Scientist: The target is a PqqD family protein from Betaproteobacteria: MKSAKLKLRPHVRLETDAEGKGGMMLDTQSGTICACNESAWASLKALKRGADADALAKGLTTIFEVDPDTARKDVLALVGELQLMDLLEQK

The starting antibody Fv is: VH: EVQLVESGGGLVQPGRSLRLSCAASGFSFRNFSMHWVRQVPGKGLEWVSGIDKRGSTTGYVKSVKGRFTISRDNAKNSLYLQMNSLRAEDTALYYCVKMDRYYHLYYFYLSWGQGTLVTVSS VL: DIQMTQSPSTLSASVGDRVTITCRASQSIDDGLAWYQQKPGKAPKFLIYKASLLQRGTPSRFSGSGDGTEFSLTISSLQPDDFATYYCLEYYSDRLTFGQGTKVEIK

Predicted structure:
């Protein structure tokens, strides 16, 4: 699937935990702090630099032993949550 | 910004009915579950009823089930609570509440209106 | 239905004290628990969600812990602004269940 490039707004920070396997997302404008699972964390790191949904899903299948359909559903669910929270750049 | 404005409260006799309304703005109303929460003056909060974003699933606290009906109109960005067979113990300030609950980003938040007072008294 | 029980109902403390409030759920709610503060005539101010994560603006002297059925809110060094009523709230279910509250009063 080819889709628009998605990127986190600049005021969104990612704070890696001590183990390096996950972390917290901080929206510095609202002060909101979110924990997230490992797959969401992997996608958030990619979104910091910019990625489309296909690239995010492929990244998940590379990192985790998941099928492509499950990876795509997880990516779309995460992107939907980020859009509802207004944390993605508009392009 | 999120704005929730309740209306329809008042003084009524036991056994009568009231309909509460909540006008919502500043967010995509159709994408969020909505709730009514009440507070007896000087007491804590009690969840009364909730409705999912499509209006297909509703829930009620036991004391109001069968008497109250929650509904929403996504075209009008409005939430409603029909309150029938009112009792003295239904006297409270009723809040319209927007719930933000996210599962991948593990976040929770409630946005509140100012409340509308319902007094049930002889 | 889930029931939330707080203790104590009232707590007297002095500025600088360490204060702990507990909340028990009648069944497991995992970490789907929030704490909020309310002063008379004011809207609730949410302090903590997911049992231990601080909302923006929550001073670092507040901390939360717990998972399953037993939860606590701790204020490490009570400040004058902290005299208020504190409530827990479960949001694990499709409804919201509130604890009955703990009033923190000046000693």
């Amino acid at each position: 699937m080819k889709s628009a490039k998605l990127k986190l707004r600049p005021h969104v920070r990612l704070e890696t935990d001590a183990e390096g396997k996950g972390g917290m997302m901080l929206d510095t404008q609202s002060g909101t702090i979110c924990a997230c699972n490992e797959s969401a964390w992997a996608s958030l790191k990619a979104l910091k630099r910019g990625a489309d949904a296909d690239a995010l899903a492929k990244g998940l299948t590379t990192i985790f032993e998941v099928d492509p359909d499950t990876a795509r559903k997880d990516v779309l669910a995460l992107v939907g949550e980020l859009q509802l929270m207004d944390l993605l750049e508009q392009k | 910004e999120v704005q929730l404005v309740e209306s329809g409260g008042g003084l009524v006799q036991p056994g009568r009915s009231l309909r509460l309304s909540c006008a919502a703005s500043g967010f995509s109303f159709r994408n969020f579950s909505m709730h009514w929460v009440r507070q007896v003056p000087g007491k804590g909060l009690e969840w009364v009823s909730g409705i999912d974003k499509r209006g297909s699933t509703t829930g009620y606290v036991k004391s109001v089930k069968g008497r109250f009906t929650i509904s929403r109109d996504n075209a009008k960005n409005s939430l409603y609570l029909q309150m029938n067979s009112l009792r003295a113990e239904d006297t409270a300030l009723y809040y319209c509440v927007k719930m933000d609950r996210y599962y991948h980003l593990y976040y929770f938040y409630l946005s509140w209106g100012q409340g509308t007072l319902v007094t049930v008294s002889s | 239905d889930i029931q939330m029980t707080q203790s104590p109902s009232t707590l007297s403390a002095s500025v600088g004290d360490r204060v702990t409030i507990t909340c028990r759920a009648s069944q497991s709610i995992d970490d789907g628990l929030a704490w909020y503060q309310q002063k008379p005539g004011k809207a609730p101010k949410f302090l903590i969600y997911k049992a231990s994560l601080l909302q923006r603006g929550t001073p670092s002297r507040f901390s939360g812990s717990g998972d399953g059925t037993e939860f606590s809110l701790t204020i490490s060094s009570l400040q004058p602004d902290d005299f208020a009523t504190y409530y827990c709230l479960e949001y694990y279910s499709d409804r919201l269940t509130f604890g009955q509250g703990t009033k923190v009063e000046i000693k």

Where do they meet?

Colleague: VH CDR3 lies between the target's helix around E81 and its strand around C34, while VL CDR2 lines that strand. Numbering is sequential along each chain, and residues without VH or VL are the target's. All structures and effects here come from computed predictions, unconfirmed by experiment.

Scientist: What happens with VH N31L and VH Y107N?

Colleague: VH N31 touches L84, and VH Y107 rests on T32 and C34. The variant is expected to reduce affinity. Leucine keeps L84, but asparagine loses T32, probably being too small to cover the strand.

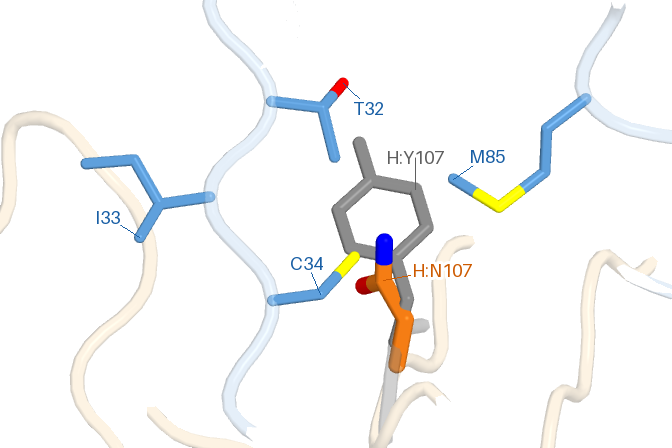
VH Y107N near T32, C34 and M85, with the old side chain gray, the new orange and target residues blue. Here and below, any dashes link polar atoms that lie close in one sampled model; the text follows the consensus of the predictions, so the two can differ.

Scientist: And VH F32E, VH Y102W and VH Y103E?

Colleague: VH F32 touches L84, VH Y102 covers E81, L84 and M85, and the VH Y103 backbone hydrogen-bonds to E81. Expected affinity falls sharply. No reliable pose emerges; perhaps E81 repels the added acids.

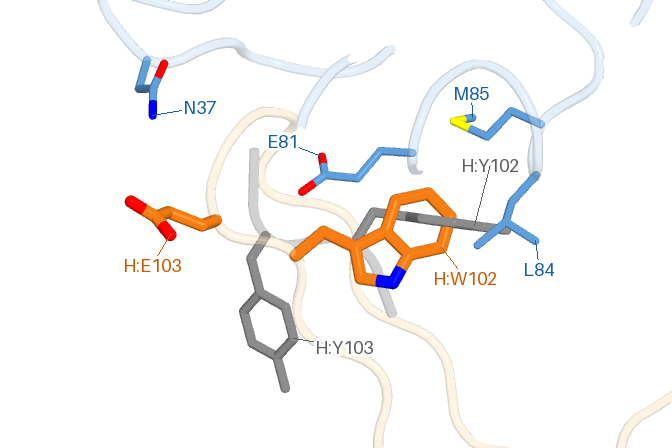
VH Y102W and VH Y103E near N37, E81, L84 and M85.

Scientist: What about VH Y107W with VL R56N?

Colleague: The tyrosine lies on T32 and C34, the arginine on G31. These mutations are expected to reduce affinity greatly. The antibody's placement becomes uncertain, so contacts cannot explain why.

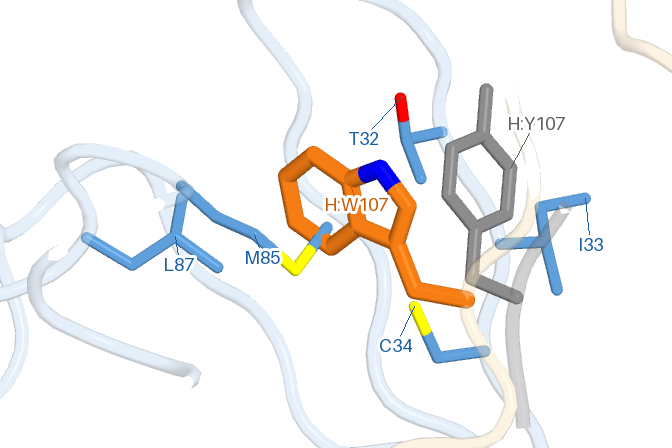
VH Y107W, overlaid on the parent pose, near T32, C34 and M85.

Scientist: How about VH Y102F, VH Y103P and VH H104M?

Colleague: All three originals contact E81, with VH Y102 also covering L84 and M85. This variant is expected to enhance affinity and becomes the parent sequence. Phenylalanine keeps those contacts, while proline loses a backbone hydrogen bond. Methionine keeps its backbone bond to E81 and adds D74, A77 and L78, packing that plausibly outweighs histidine's lost side-chain bond.

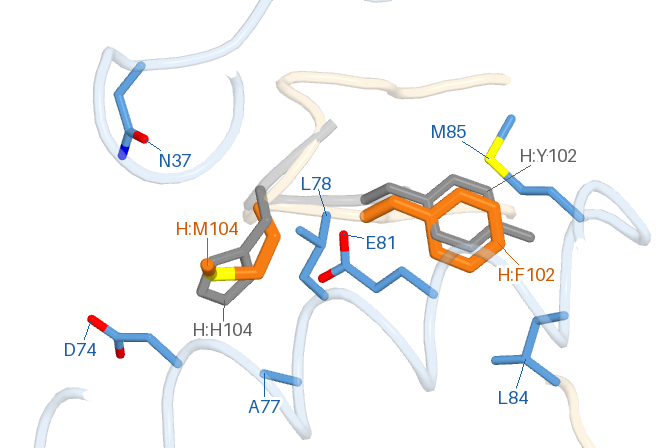
VH H104M and VH Y102F near D74, A77, L78, E81, L84 and M85.

Scientist: Then VH Y106Q with VL Q55D?

Colleague: VH Y106 touches A35, C36 and N37; VL Q55 has no lasting contact. The pair is expected to enhance affinity and is carried forward. Glutamine keeps C36 and N37, the aspartate stays clear, and VL R56 loses a hydrogen bond to G31. Backbone bonds now join VH M104 to N37 and VH L105 to A35, suggesting a better-seated loop.

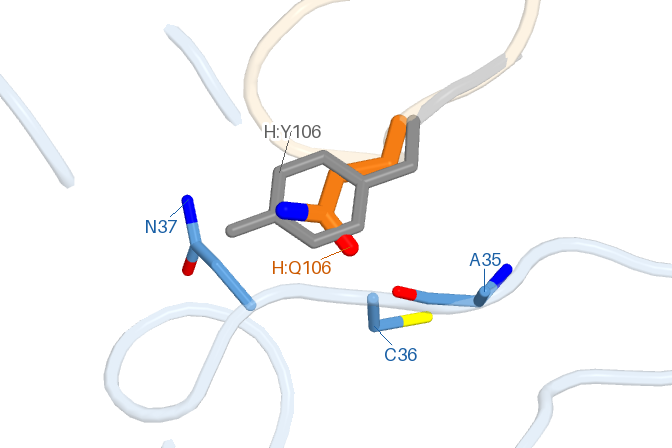
VH Y106Q beside A35, C36 and N37.

Scientist: What do VH F32Q, VH F102K and VH L105R do?

Colleague: Both phenylalanines touch L84, and VH L105 nestles among M25, C34, L78, E81 and L82. A large reduction in affinity is expected, with no dependable pose. Putting charges against such greasy surfaces is probably costly.

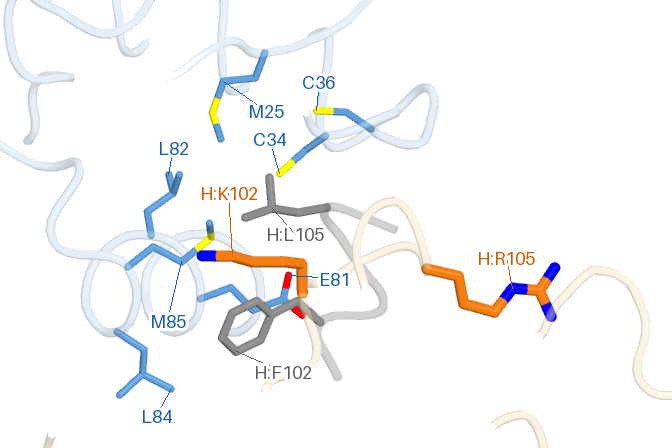
VH L105R and VH F102K, overlaid on the parent pose, near M25, C34, L82 and L84.

Scientist: And VH N31M with VH F102H?

Colleague: VH N31 meets L84; VH F102 meets E81, L84 and M85. This is expected to reduce affinity. The contacts persist and leave the drop unexplained, though polar histidine may suit this patch less.

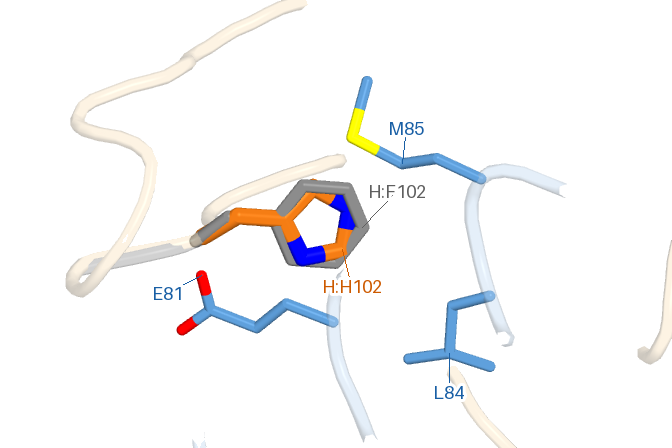
VH F102H beside E81, L84 and M85.

Scientist: What about VH L105I with VL L53R?

Colleague: VH L105 fills the pocket between helix and strands, while VL L53 grazes M24 and A35. Reduced affinity is expected. Isoleucine gains M85 but loses packing on L78, E81 and L82, and the loop's backbone bonds to A35 and N37 disappear. Arginine rests on A35. Isoleucine's branching near the backbone may fit poorly.

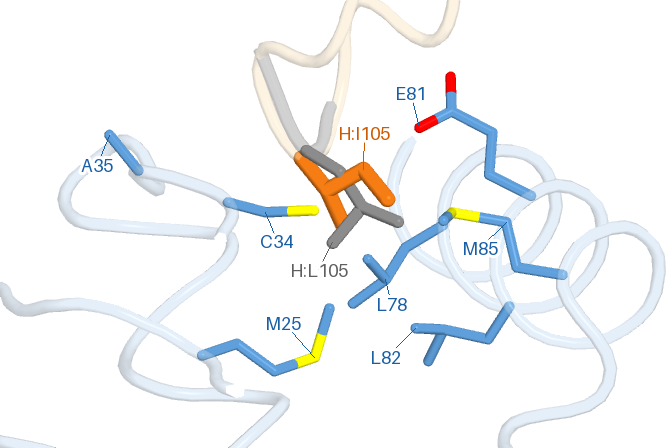
VH L105I among M25, C34, L78, L82 and M85.

Scientist: How do VH N31E, VH R101Y and VH M104E fare?

Colleague: VH N31 touches L84, VH R101 has no stable partner, and VH M104 spans A40, D74, A77, L78 and E81. Expected affinity is about unchanged, so the parent sequence stays. The first two positions gain nothing. VH E104 adds a hydrogen bond to N37, perhaps offset by repulsion from D74.

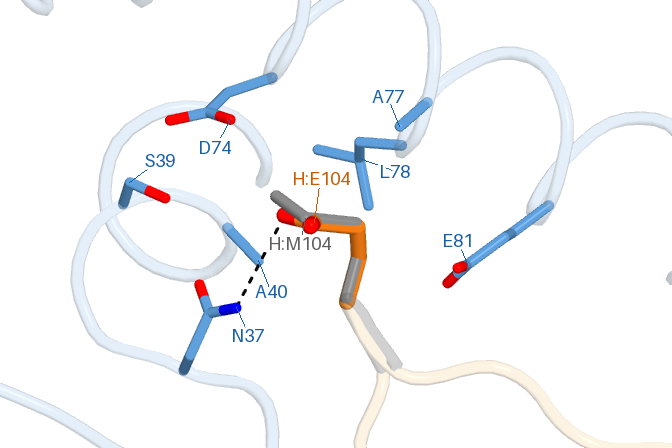
VH M104E near N37, A40, D74 and E81.

Scientist: And VH N31Y, VL Y49L and VL R56T?

Colleague: VH N31 touches L84, VL Y49 hydrogen-bonds to the I33 backbone, and VL R56 contacts G31 and T32. Affinity is expected to hold steady. The new tyrosine keeps L84. Hydrogen bonds to T32, I33 and A35 go, but threonine bonds to the G31 backbone and joins VL L53 against I33, possibly compensating.

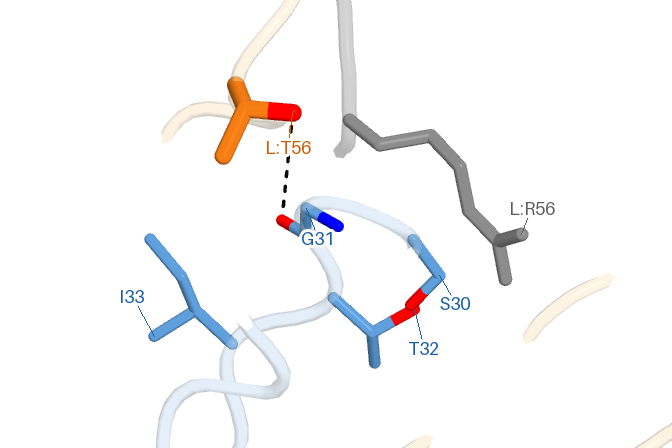
VL R56T beside G31, T32 and I33.

Scientist: What of VH T57D, VH M104E and VL L53I?

Colleague: VH T57 has no regular contact, VH M104 lies along the helix, and VL L53 brushes M24 and A35. Little change in affinity is expected, and nothing is kept. Aspartate finds no partner, glutamate again bonds to N37 near the like-charged D74, and isoleucine settles against M24 and A35. Gains and costs may cancel.

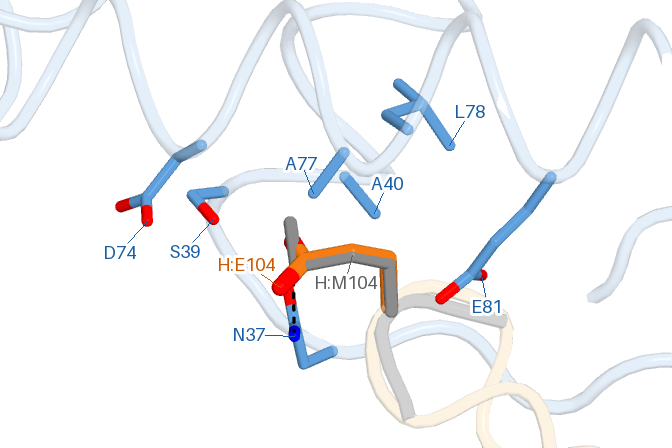
VH M104E near N37, D74, A77 and L78.

Scientist: And VH N31E, VL L53I and VL L54S?

Colleague: VH N31 touches L84, VL L53 skims M24 and A35, and VL L54 lacks a consistent contact. The variant is expected to enhance affinity and becomes the parent sequence. Glutamate keeps L84, isoleucine covers M24, I33 and A35, and serine grazes I33. VL R56 gains a backbone bond with G31, while VH L105 loses its bond with A35. A closer-fitting VL CDR2 may be responsible, but no mutation is isolated.

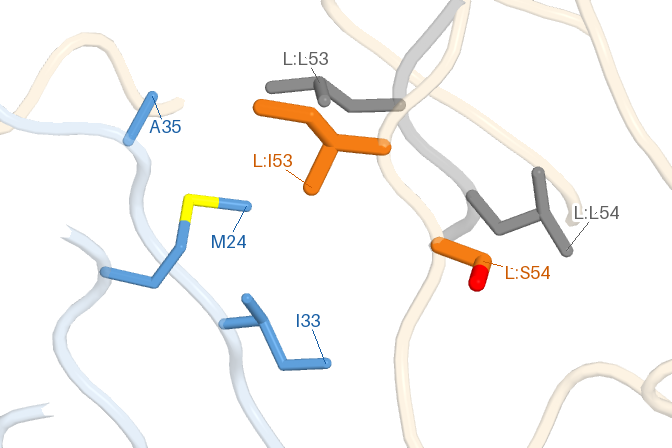
VL L53I and VL L54S beside M24, I33 and A35.

Scientist: How about VH M104F, VH Q106V and VL K50R?

Colleague: VH M104 contacts A40 and the E81 helix, VH Q106 touches C36 and N37, and VL K50 touches A35. Together they are expected to reduce affinity. Phenylalanine loses A40, yet valine adds A35, arginine keeps it, and backbone bonds to N37 and A35 return. The contacts give no clear explanation.

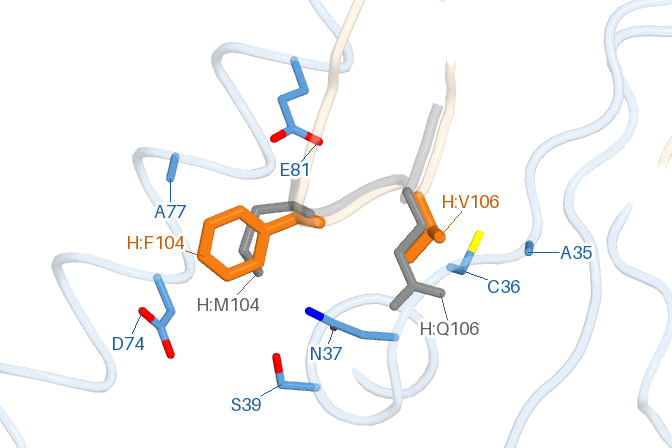
VH M104F and VH Q106V near A35, N37, D74 and E81.

Scientist: What follows from VH M104T, VH L105N and VL D55L?

Colleague: The methionine lines the helix, the leucine fills the pocket, and the aspartate lightly meets G31 through I33. Expected affinity drops steeply, and the pose is unresolved. Polar replacements probably sacrifice the VH loop's hydrophobic packing.

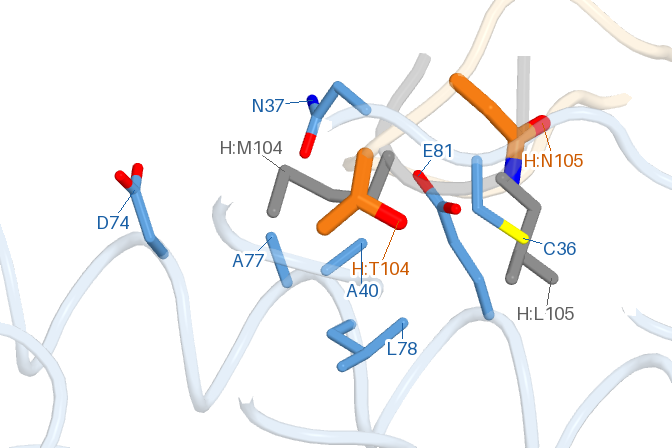
VH L105N and VH M104T, overlaid on the parent pose, near C36, L78 and E81.

Scientist: And VH L105I with VL S54N?

Colleague: VH L105 reaches L78 and L82 in the pocket; VL S54 grazes I33. The pair is expected to reduce affinity. Isoleucine again loses both leucines, suggesting a shape mismatch. Asparagine still grazes I33, but VL R56 loses its bonds to T28 and G31, which may also matter.

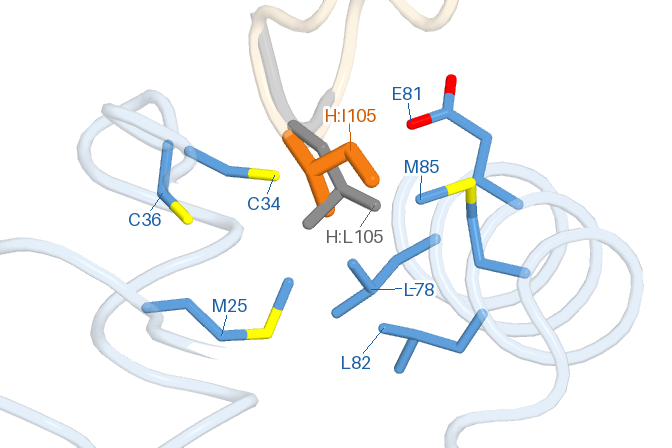
VH L105I among M25, C34, C36, L78 and L82.

Scientist: What about VH M104K, VH L105M and VH Q106L?

Colleague: The originals contact the helix, the pocket, and C36 with N37, respectively. Affinity is expected to stay similar, so the parent sequence stands. Lysine forms a salt bridge with D74, and methionine retains L78 and L82 while adding L44 and M85. Loose contact at VH L106 and VL K50's loss of A35 may cancel those gains.

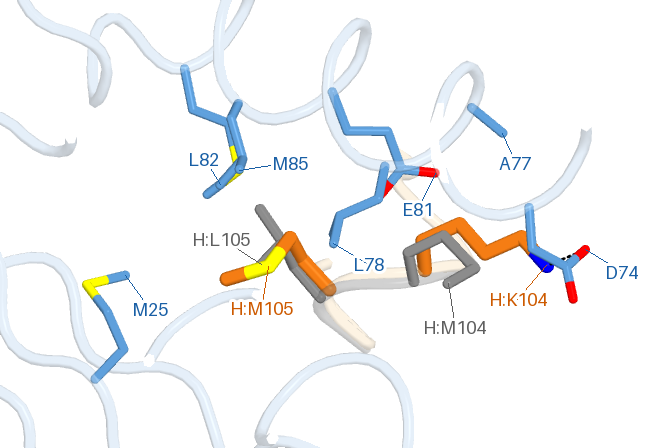
VH L105M and VH M104K near M25, D74, L78 and L82.

Scientist: And VH E31V, VH F32I and VL S54I?

Colleague: VH E31 rests on L84, VH F32 brushes it, and VL S54 brushes I33. The variant is expected to reduce affinity. Valine keeps L84, VH I32 slips off it, and VL I54 still skims I33. VL R56 again loses its bonds to T28 and G31, a possible cause.

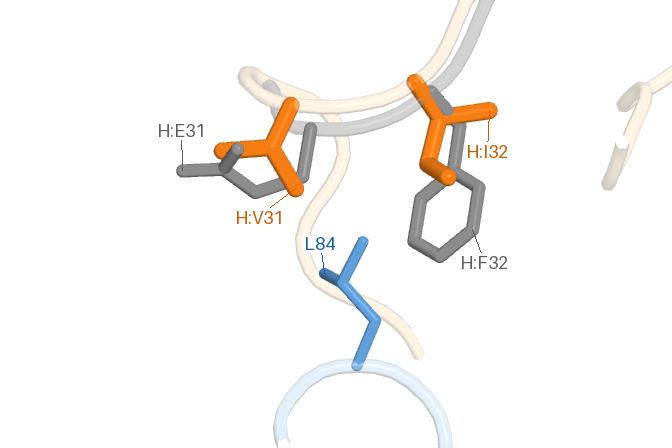
VH E31V and VH F32I beside L84.

Scientist: Which design is best overall?

Colleague: The one carrying VH N31E, Y102F, Y103P, H104M and Y106Q, with VL L53I, L54S and Q55D. Its predicted interface is confident, and the mutations together are expected to enhance affinity greatly over the start: VH: EVQLVESGGGLVQPGRSLRLSCAASGFSFREFSMHWVRQVPGKGLEWVSGIDKRGSTTGYVKSVKGRFTISRDNAKNSLYLQMNSLRAEDTALYYCVKMDRFPMLQYFYLSWGQGTLVTVSS VL: DIQMTQSPSTLSASVGDRVTITCRASQSIDDGLAWYQQKPGKAPKFLIYKASISDRGTPSRFSGSGDGTEFSLTISSLQPDDFATYYCLEYYSDRLTFGQGTKVEIK

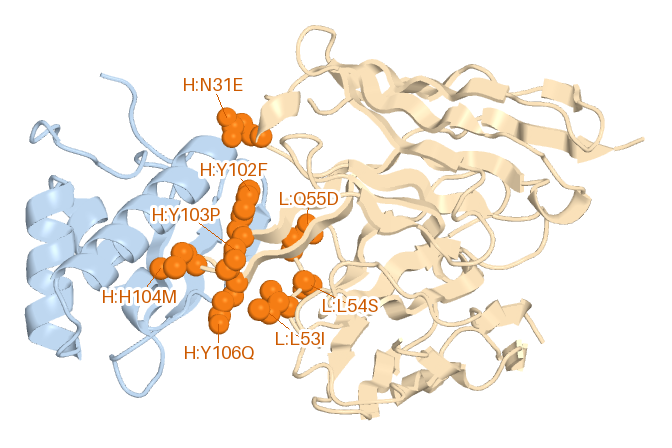
The final complex, with the target pale blue, the binder pale orange and mutated side chains as orange spheres.

Scientist: So what does this target want?

Colleague: The predictions favor a hydrophobic VH CDR3 whose backbone hydrogen-bonds to E81. That means leucine, or perhaps methionine, at VH 105 to reach L78 and L82, phenylalanine at VH 102 over L84 and M85, and tyrosine at VH 107 across the strand. VH 104 suits a long, flexible side chain: methionine, with glutamate or lysine tolerated in combination. They also favor VL I53 against M24, I33 and A35, and VL R56 bonding to the target's backbone. Although mutations always come grouped, the pattern argues against charged, polar or beta-branched residues at VH 105, lysine or histidine at VH 102, and replacing VH F32 or VH Y107.